Exposed tryptophans and leucines need a nonpolar cover, while the loop backbone beside them needs hydrogen-bond partners. A site on a BON domain-containing protein from Chloroflexota asked a nanobody to supply both. Every structure and binding verdict here came from computation, not experiment.

Target sequence: MPYPKCMSNENTNTQSDYHIKIRGSLDARWQNWFDDLTITLTDDGDTILSGVIVDQAALHGVLKKISNLGLTLISVNPQS

Starting nanobody: EVQLVESGGGLVQPGGSLTLSCAASGSISGISIMAWYRQAPGKKRELVAGISYGGLTRYADSVKGRFTISRDNAKNSVYLQMNSLRAEDTAVYYCAVESPFRGSDTHWGQGTLVTVSS

Modelled complex:
């Protein structure tokens, strides 16, 4: 097992701050469906969910929630 | 227009079980969330459980492991199975149909009383 530095800067920082855009103006009351993500409304009347997503499994969990709520996904963009 | 009819409330002893049912008439959007809320005397109405059209569920911490929400989309109906009931579960339970989008109205039922008393 690598000593704690297997979590070195480049390899252990695969987590990313994401912007996930969905169609429509989500009511902030529904923040709790998306745990650690922040709801921001765009000028176009759409919604950006933003925040740190720790791995690919967590990302797919968020996308599954979007699908299970019947929301239309526009884009998924890591922010760095 | 949506009208909601709840049923299944009643008097039950602690540790007992009840099933609440709610049927919606009229058109329900395919993005609708059906939910149960409750309001005890002197308290604000609180979410108990919600279920999306696609089956994603959410529960209040106070009912996790004891209550189960389910939904029959063909019947526009939602159900709440309440097990291991406690005195603090005593409340009027309301069915709701909600949309995740801003500006959308929540549709409420008339409520059904659940009393948990020894």
């Amino acid at each position: 097992m690598p000593y704690p530095k297997c979590m070195s800067n480049e390899n252990t920082n695969t987590q990313s701050d994401y912007h996930i855009k969905i169609r429509g103006s989500l009511d902030a009351r529904w923040q709790n469906w998306f745990d650690d993500l922040t709801i921001t409304l765009t000028d176009d009347g759409d919604t950006i969910l933003s925040g740190v997503i720790v791995d690919q499994a967590a990302l797919h969990g968020v996308l599954k929630k979007i699908s299970n709520l019947g929301l239309t996904l526009i884009s998924v963009n890591p922010q760095s | 227009e949506v009208q909601l009819v709840e049923s299944g409330g009643g008097l039950v002893q602690p540790g007992g079980s009840l099933t609440l049912s709610c049927a919606a008439s009229g058109s329900i959007s395919g993005i609708s969330i059906m939910a149960w809320y409750r309001q005890a005397p002197g308290k604000k109405r609180e979410l108990v459980a919600g279920i999306s059209y696609g089956g994603l569920t959410r529960y209040a911490d106070s009912v996790k492991g004891r209550f189960t929400i389910s939904r029959d989309n063909a019947k526009n109906s939602v159900y709440l199975q309440m097990n291991s009931l406690r005195a603090e579960d005593t409340a009027v339970y309301y069915c709701a149909v909600e949309s995740p989008f801003r500006g959308s109205d929540t549709h409420w039922g008339q409520g059904t009383l659940v009393t948990v008393s020894s």

Numbering is sequential along each chain, not by an antibody scheme. At the start, the binder's I33 in CDR1 lay against target W30 and W33. CDR2 met the helical target residues N32, W33, K65, N68 and L69, while CDR3 paired its backbone with that of target S25 and D27.

The first variant changed R to L at position 58 in CDR2, where the arginine had rested against target N32 and W33. Should the binder carry this edit, the prediction ran, its affinity would rise sharply. L58 kept both neighbours and also reached target W30, so a compact nonpolar side chain probably suited the two indole rings better than a bulky guanidinium group. This became the working design.

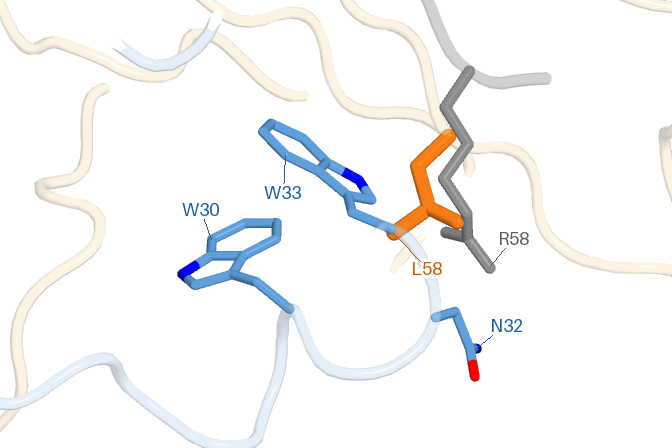
R to L at position 58 beside target W30, N32 and W33, with the old side chain gray, the new one orange and target residues blue. Only one of the repeated predictions is pictured each time, with dashes for its possible hydrogen bonds; the text follows the consensus of the predictions, so the two can differ.

The next variant combined I to L at position 31, S to D at 32 and L to R at 58. I31 had grazed target L69 and G70, S32 had no lasting partner, and L58 had covered target W30, N32 and W33. As long as these edits were included, the binder was predicted to fall far short of the working design. L31 met target G70 and D32 stayed free. R58 hydrogen-bonded to the backbone of target R29 but gave up W30, and this reversal of the earlier gain probably explained much of the loss.

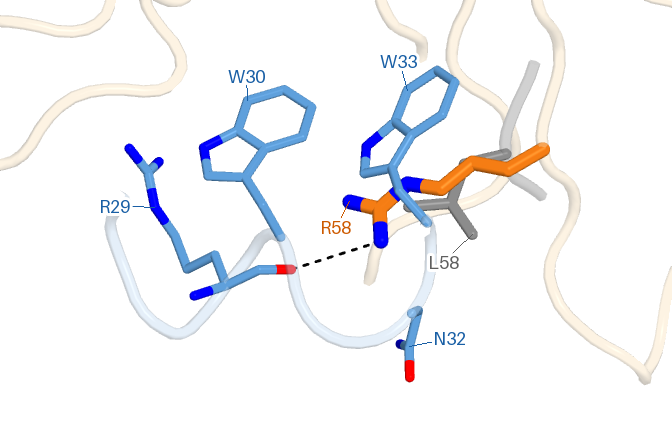
L to R at position 58, with target R29, W30, N32 and W33.

Another variant changed I to M at position 33, G to Y at 54 and R to N at 102. I33 had touched target W30 and W33, G54 had bonded to the backbone of target N68, and R102 had lain along target S25, D27 and L41. Once these edits were introduced, modelled binding became much weaker. M33 added target L69, while Y54 exchanged the backbone bond for contact with target N68 and G70. N102 gained hydrogen bonds to target S25 and L26 but no longer reached L41, a possible cost that could not be separated from the other edits.

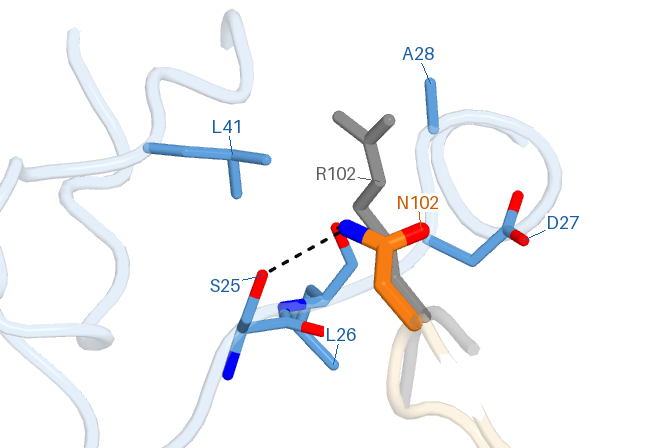
R to N at position 102, with target S25, L26, D27 and L41.

The edit G to R at position 30 replaced a CDR1 residue with no persistent target contact. Should the binder carry it, affinity was expected to hold about steady. The arginine found no partner either, which probably explained the indifference, and the working design kept its glycine.

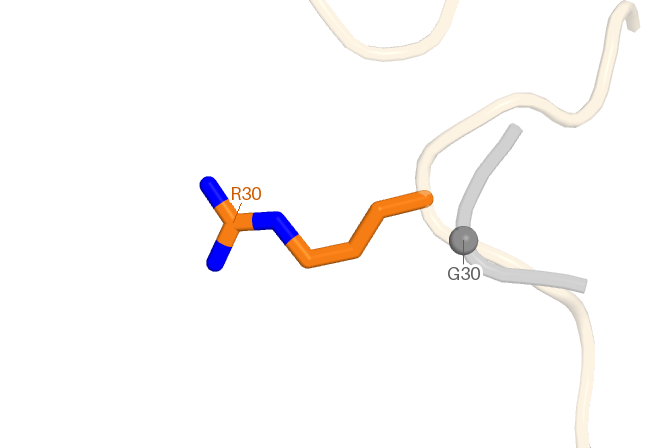
G to R at position 30, with no target residue near enough to be drawn.

In CDR3, T to Y at position 106 replaced a residue that had only brushed target R29. As long as the tyrosine was included, the binder was predicted to underperform the working design. Y106 both lay against R29 and hydrogen-bonded to it, so the contacts did not explain the decline.

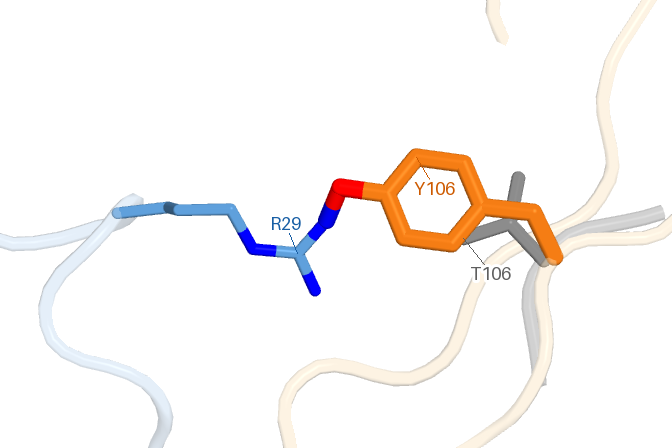
T to Y at position 106, with target R29.

A further variant joined G to H at position 54, L to V at 56, S to L at 99 and R to H at 102. On the target, G54 had bonded to N68, L56 had covered W33, K65 and L69, S99 had skimmed R29 and W30, and R102 had spanned S25, D27 and L41. Once these edits were introduced, the nanobody became a weaker binder in the model. H54 lost the backbone bond, V56 traded target K65 for N68, L99 only brushed target W30, and H102 retained just target S25. Binder L47 gained target W30, while P100 lost target L71. Shorter reach at 56 and 102 may have contributed.

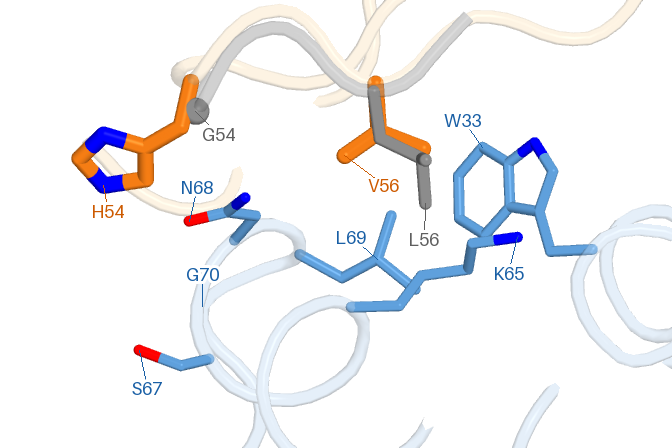
L to V at position 56 and G to H at 54, with target W33, K65, N68 and L69.

Next came G to R at position 54, L to K at 58 and R to P at 102. The old residues had supplied, respectively, the bond to target N68, cover for the target tryptophans and a backbone bond to target S25. Should the binder carry all three edits, its computed affinity would fall steeply. The model could not place it reliably on the target. Proline lacks an amide hydrogen and restricts the backbone, so disrupted pairing with S25 was a plausible cause.

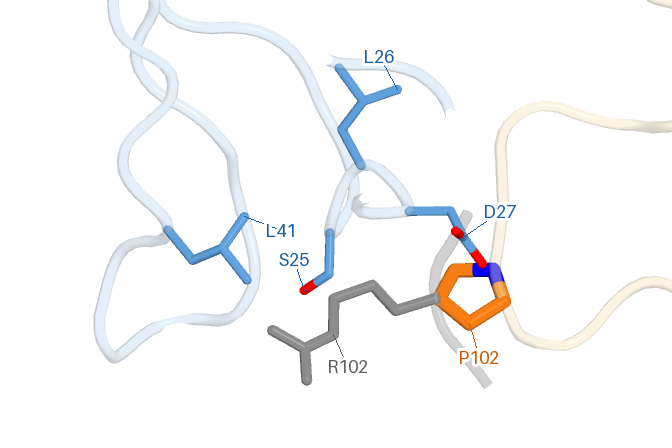
R to P at position 102, with target S25, L26, D27 and L41.

A related variant combined S to D at position 32, G to R at 54 and R to P at 102. S32 had been free, while G54 and R102 had bonded to the backbone of target N68 and S25. With these edits included, the binder was expected to trail the working design badly. Again no dependable binding arrangement emerged. Keeping L58 had not saved the complex, which cast suspicion on the shared edits at 54 and 102.

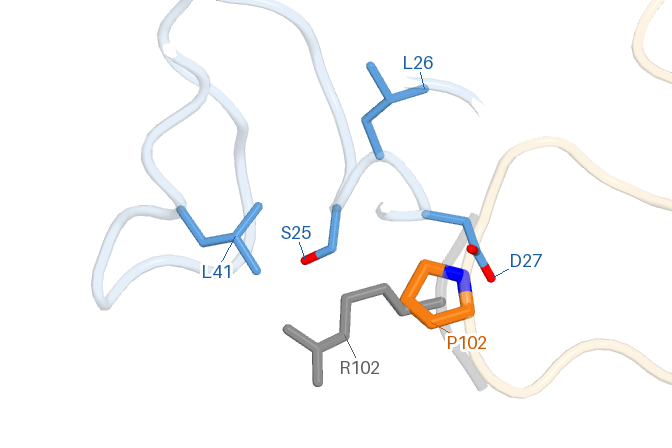
R to P at position 102, beside target S25, L26, D27 and L41.

The following variant changed I to L at position 51, L to M at 58 and R to N at 102. I51 had grazed target W33, L58 had covered target W30, N32 and W33, and R102 had reached across the target loop to L41. Once these were introduced, predicted binding weakened. L51 behaved like the isoleucine, but M58 lost target W30, and N102 lost L41 while adding a hydrogen bond to target S25. Binder L47 picked up W30 and P100 lost target L71. The forfeited nonpolar contacts may have outweighed the gains.

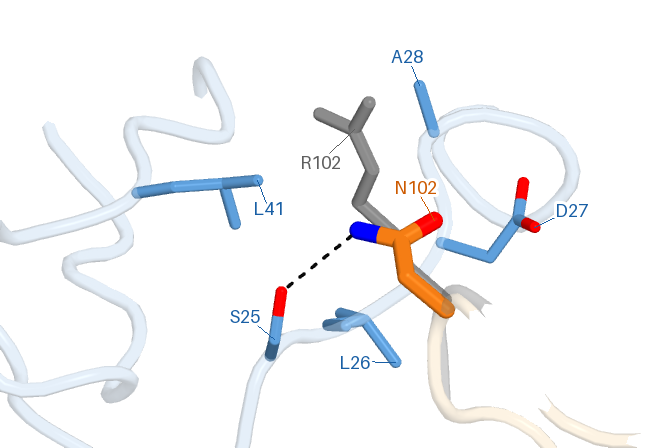
R to N at position 102, beside target S25, D27, A28 and L41.

Then came G to W at position 50, S to E at 99 and R to H at 102. G50 had lightly met target W33, S99 had skimmed target R29 and W30, and R102 had spanned target S25, D27 and L41. Should the binder carry this set, its affinity was predicted to drop a long way. W50 contacted target R29, W30 and W33, E99 grazed W30, and P100 gained a backbone hydrogen bond to it. H102 again lost D27 and L41. That loss, or crowding by the new indole, could have been responsible.

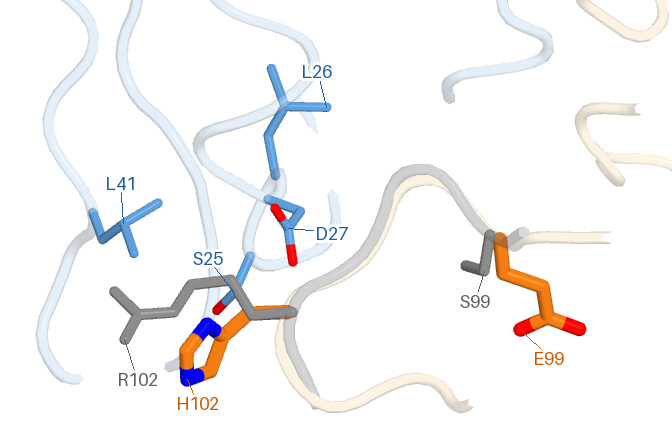
R to H at position 102 and S to E at 99, with target S25, L26, D27 and L41.

Another combination was L to A at position 58, E to D at 98 and P to S at 100. L58 had covered the target tryptophans, E98 had touched target W30 and formed a salt bridge with target R29, and P100 had met target L71 and bonded to D27. As long as these edits were present, the binder was predicted to lag far behind the working design. Its placement was too uncertain to read contacts from, but each edit removed carbon from the interface, perhaps leaving the nonpolar patch poorly covered.

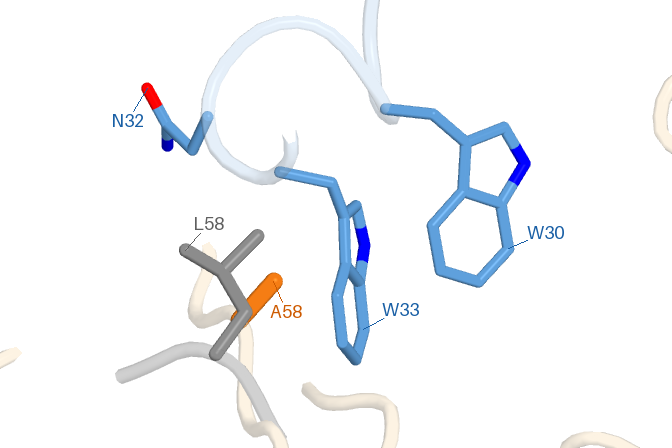
L to A at position 58, with target W30, N32 and W33.

The next variant carried I to T at position 31, G to R at 54, L to K at 58 and P to L at 100. On the target, I31 had grazed L69 and G70, G54 had bonded to N68, L58 had covered W30, N32 and W33, and P100 had met D27 and L71. Once these were introduced, the nanobody became a tighter binder in the model. L100 kept the D27 backbone bond, added one to W30, and nestled among target L26, W30, L69 and L71. R54 hydrogen-bonded to target S67 and T31 met target G70, although K58 lost W30 and R102 lay less closely on target S25. Filling the nonpolar cluster was a likely benefit, though no edit was isolated. All four entered the working design, and the tolerance of R54 and K58 pointed to P102 in the earlier losses.

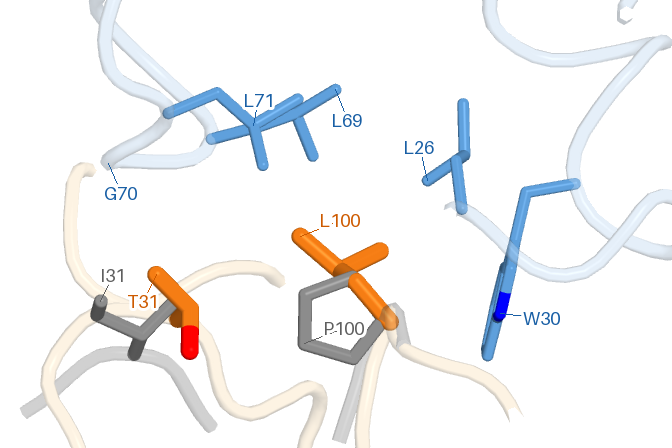
P to L at position 100 and I to T at 31, with target L26, W30, L69, G70 and L71.

On this background came S to D at position 32, K to R at 58, L to P at 100 and R to P at 102. S32 had been free, K58 had touched target N32 and W33, L100 had filled the cluster, and R102 had met target S25, D27 and L41. Should the binder carry these edits, its modelled affinity would fall sharply. No trustworthy complex emerged, as with every variant containing P102, though the reversions at 58 and 100 may also have hurt.

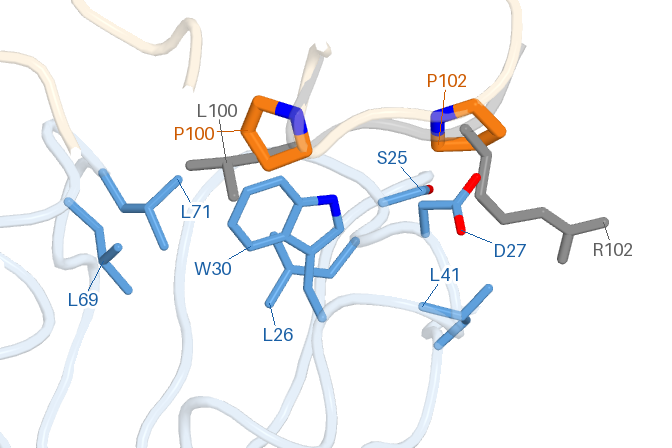
L to P at position 100 and R to P at 102, with target S25, D27, W30, L41 and L71.

Another variant changed G to R at position 30, S to D at 32 and R to Y at 54. G30 had by now lightly met target L69 and G70, S32 had no partner, and R54 had bonded to target S67 and touched N68. As long as these edits were included, the binder was predicted to outbind the working design. Y54 gave up S67 and lay against target N68 and G70, and R102 regained its close contact with target S25. Since R30 and D32 added no contacts, a flat ring over the exposed glycine was a plausible reason, although Y54 had earlier appeared in a losing combination. All three edits were carried forward.

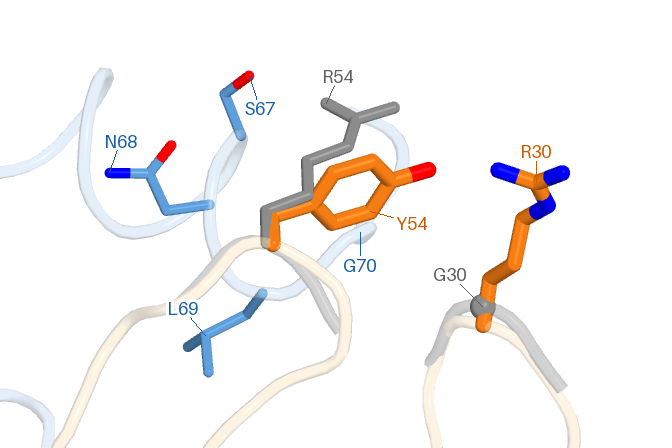
R to Y at position 54 and G to R at 30, with target S67, N68, L69 and G70.

Next were R to M at position 30, L to E at 56, K to I at 58 and F to R at 101. On the target, R30 had skimmed L69 and G70, L56 had covered W33, K65 and L69, K58 had bonded to the N32 backbone, and F101 had rested on G24, S25 and L71. Once these were introduced, computed binding became far weaker. M30 was unengaged, I58 lacked the hydrogen bond, and R101 merely brushed target S25 and D27. T31 lost target G70, and L100 its bond to target W30. E56 kept its neighbours and added target N68, but placing a carboxylate against nonpolar residues was probably costly, as was removing the phenyl ring.

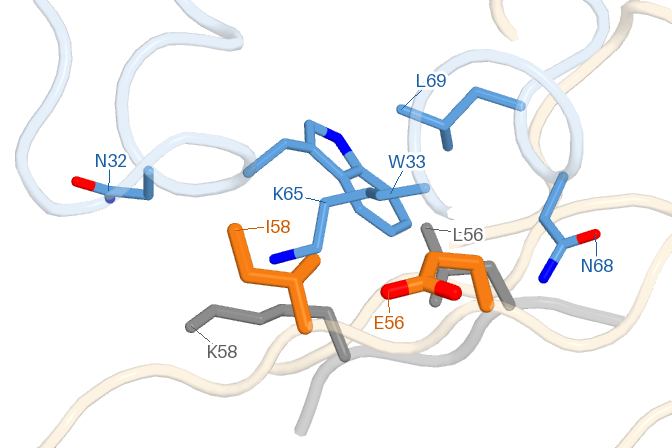
L to E at position 56 and K to I at 58, with target N32, W33, K65, N68 and L69.

The edit G to F at position 50 replaced a residue in faint contact with target W33. Should the binder carry it, affinity was expected to fall. F50 lay against target W30 and W33, so contacts alone did not explain the loss. As with W50, a large ring may have crowded a space better left open.

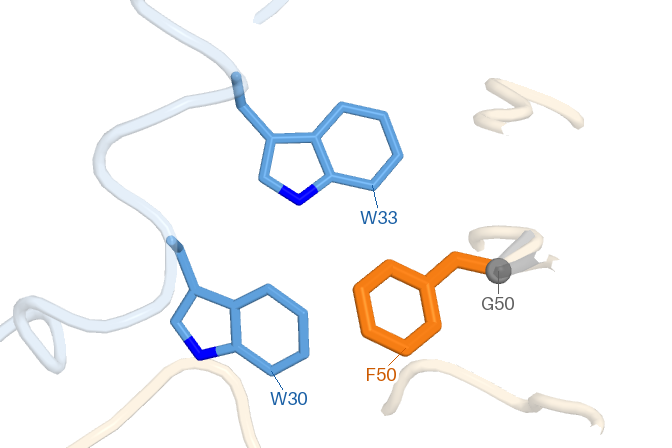
G to F at position 50, with target W30 and W33.

A further variant combined S to R at position 52, Y to E at 54 and R to S at 102. S52 had bonded to the backbone of target N68, Y54 had covered target N68 and G70, and R102 had spanned target S25, D27 and L41. With these included, the binder was predicted to underperform the working design by a wide margin. R52 bonded instead to the backbone of target W33, E54 touched only target L69, and S102 kept just its backbone bond. L56 lost target K65 and L69, and T31 lost G70. A new salt bridge from K58 to target D35 and contact between F101 and target L26 apparently could not compensate.

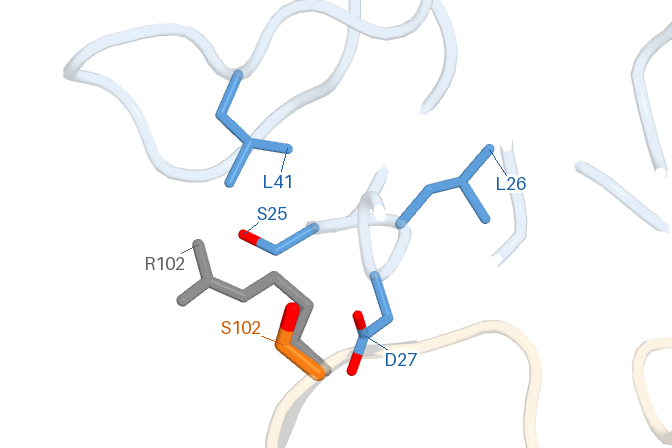
R to S at position 102, with target S25, L26, D27 and L41.

The best design overall therefore carried R30, T31, D32, Y54, K58 and L100. Its interface was modelled with confidence, and its predicted binding was far better than at the start.

Its sequence: EVQLVESGGGLVQPGGSLTLSCAASGSISRTDIMAWYRQAPGKKRELVAGISYYGLTKYADSVKGRFTISRDNAKNSVYLQMNSLRAEDTAVYYCAVESLFRGSDTHWGQGTLVTVSS

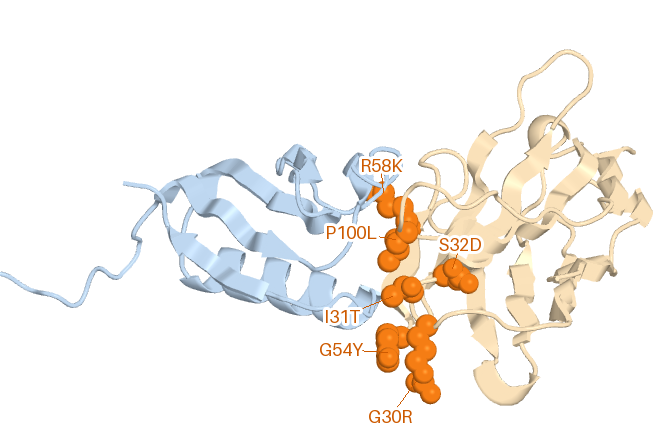
The whole final complex, with the target pale blue, the binder pale orange and side chains that differ from the start as orange spheres.

The predictions favored nonpolar cover for the target's tryptophans and leucines, supplied by binder I33, L56, L100 and F101, with Y54 over target N68 and G70. Position 58 did better with leucine than arginine, and accepted lysine alongside other edits. Around this core, the favored design kept a small hydrogen-bonding S52 for target N68, an acidic E98 for target R29, and a long R102 that paired with the backbone of target S25 while reaching D27 and L41. Positions 30 and 32 made little contact. The predictions disfavored large rings at 50 and tyrosine at 106 and, on the evidence of combined edits only, proline or shorter side chains at 102 and charged residues at 52, 56 and 101.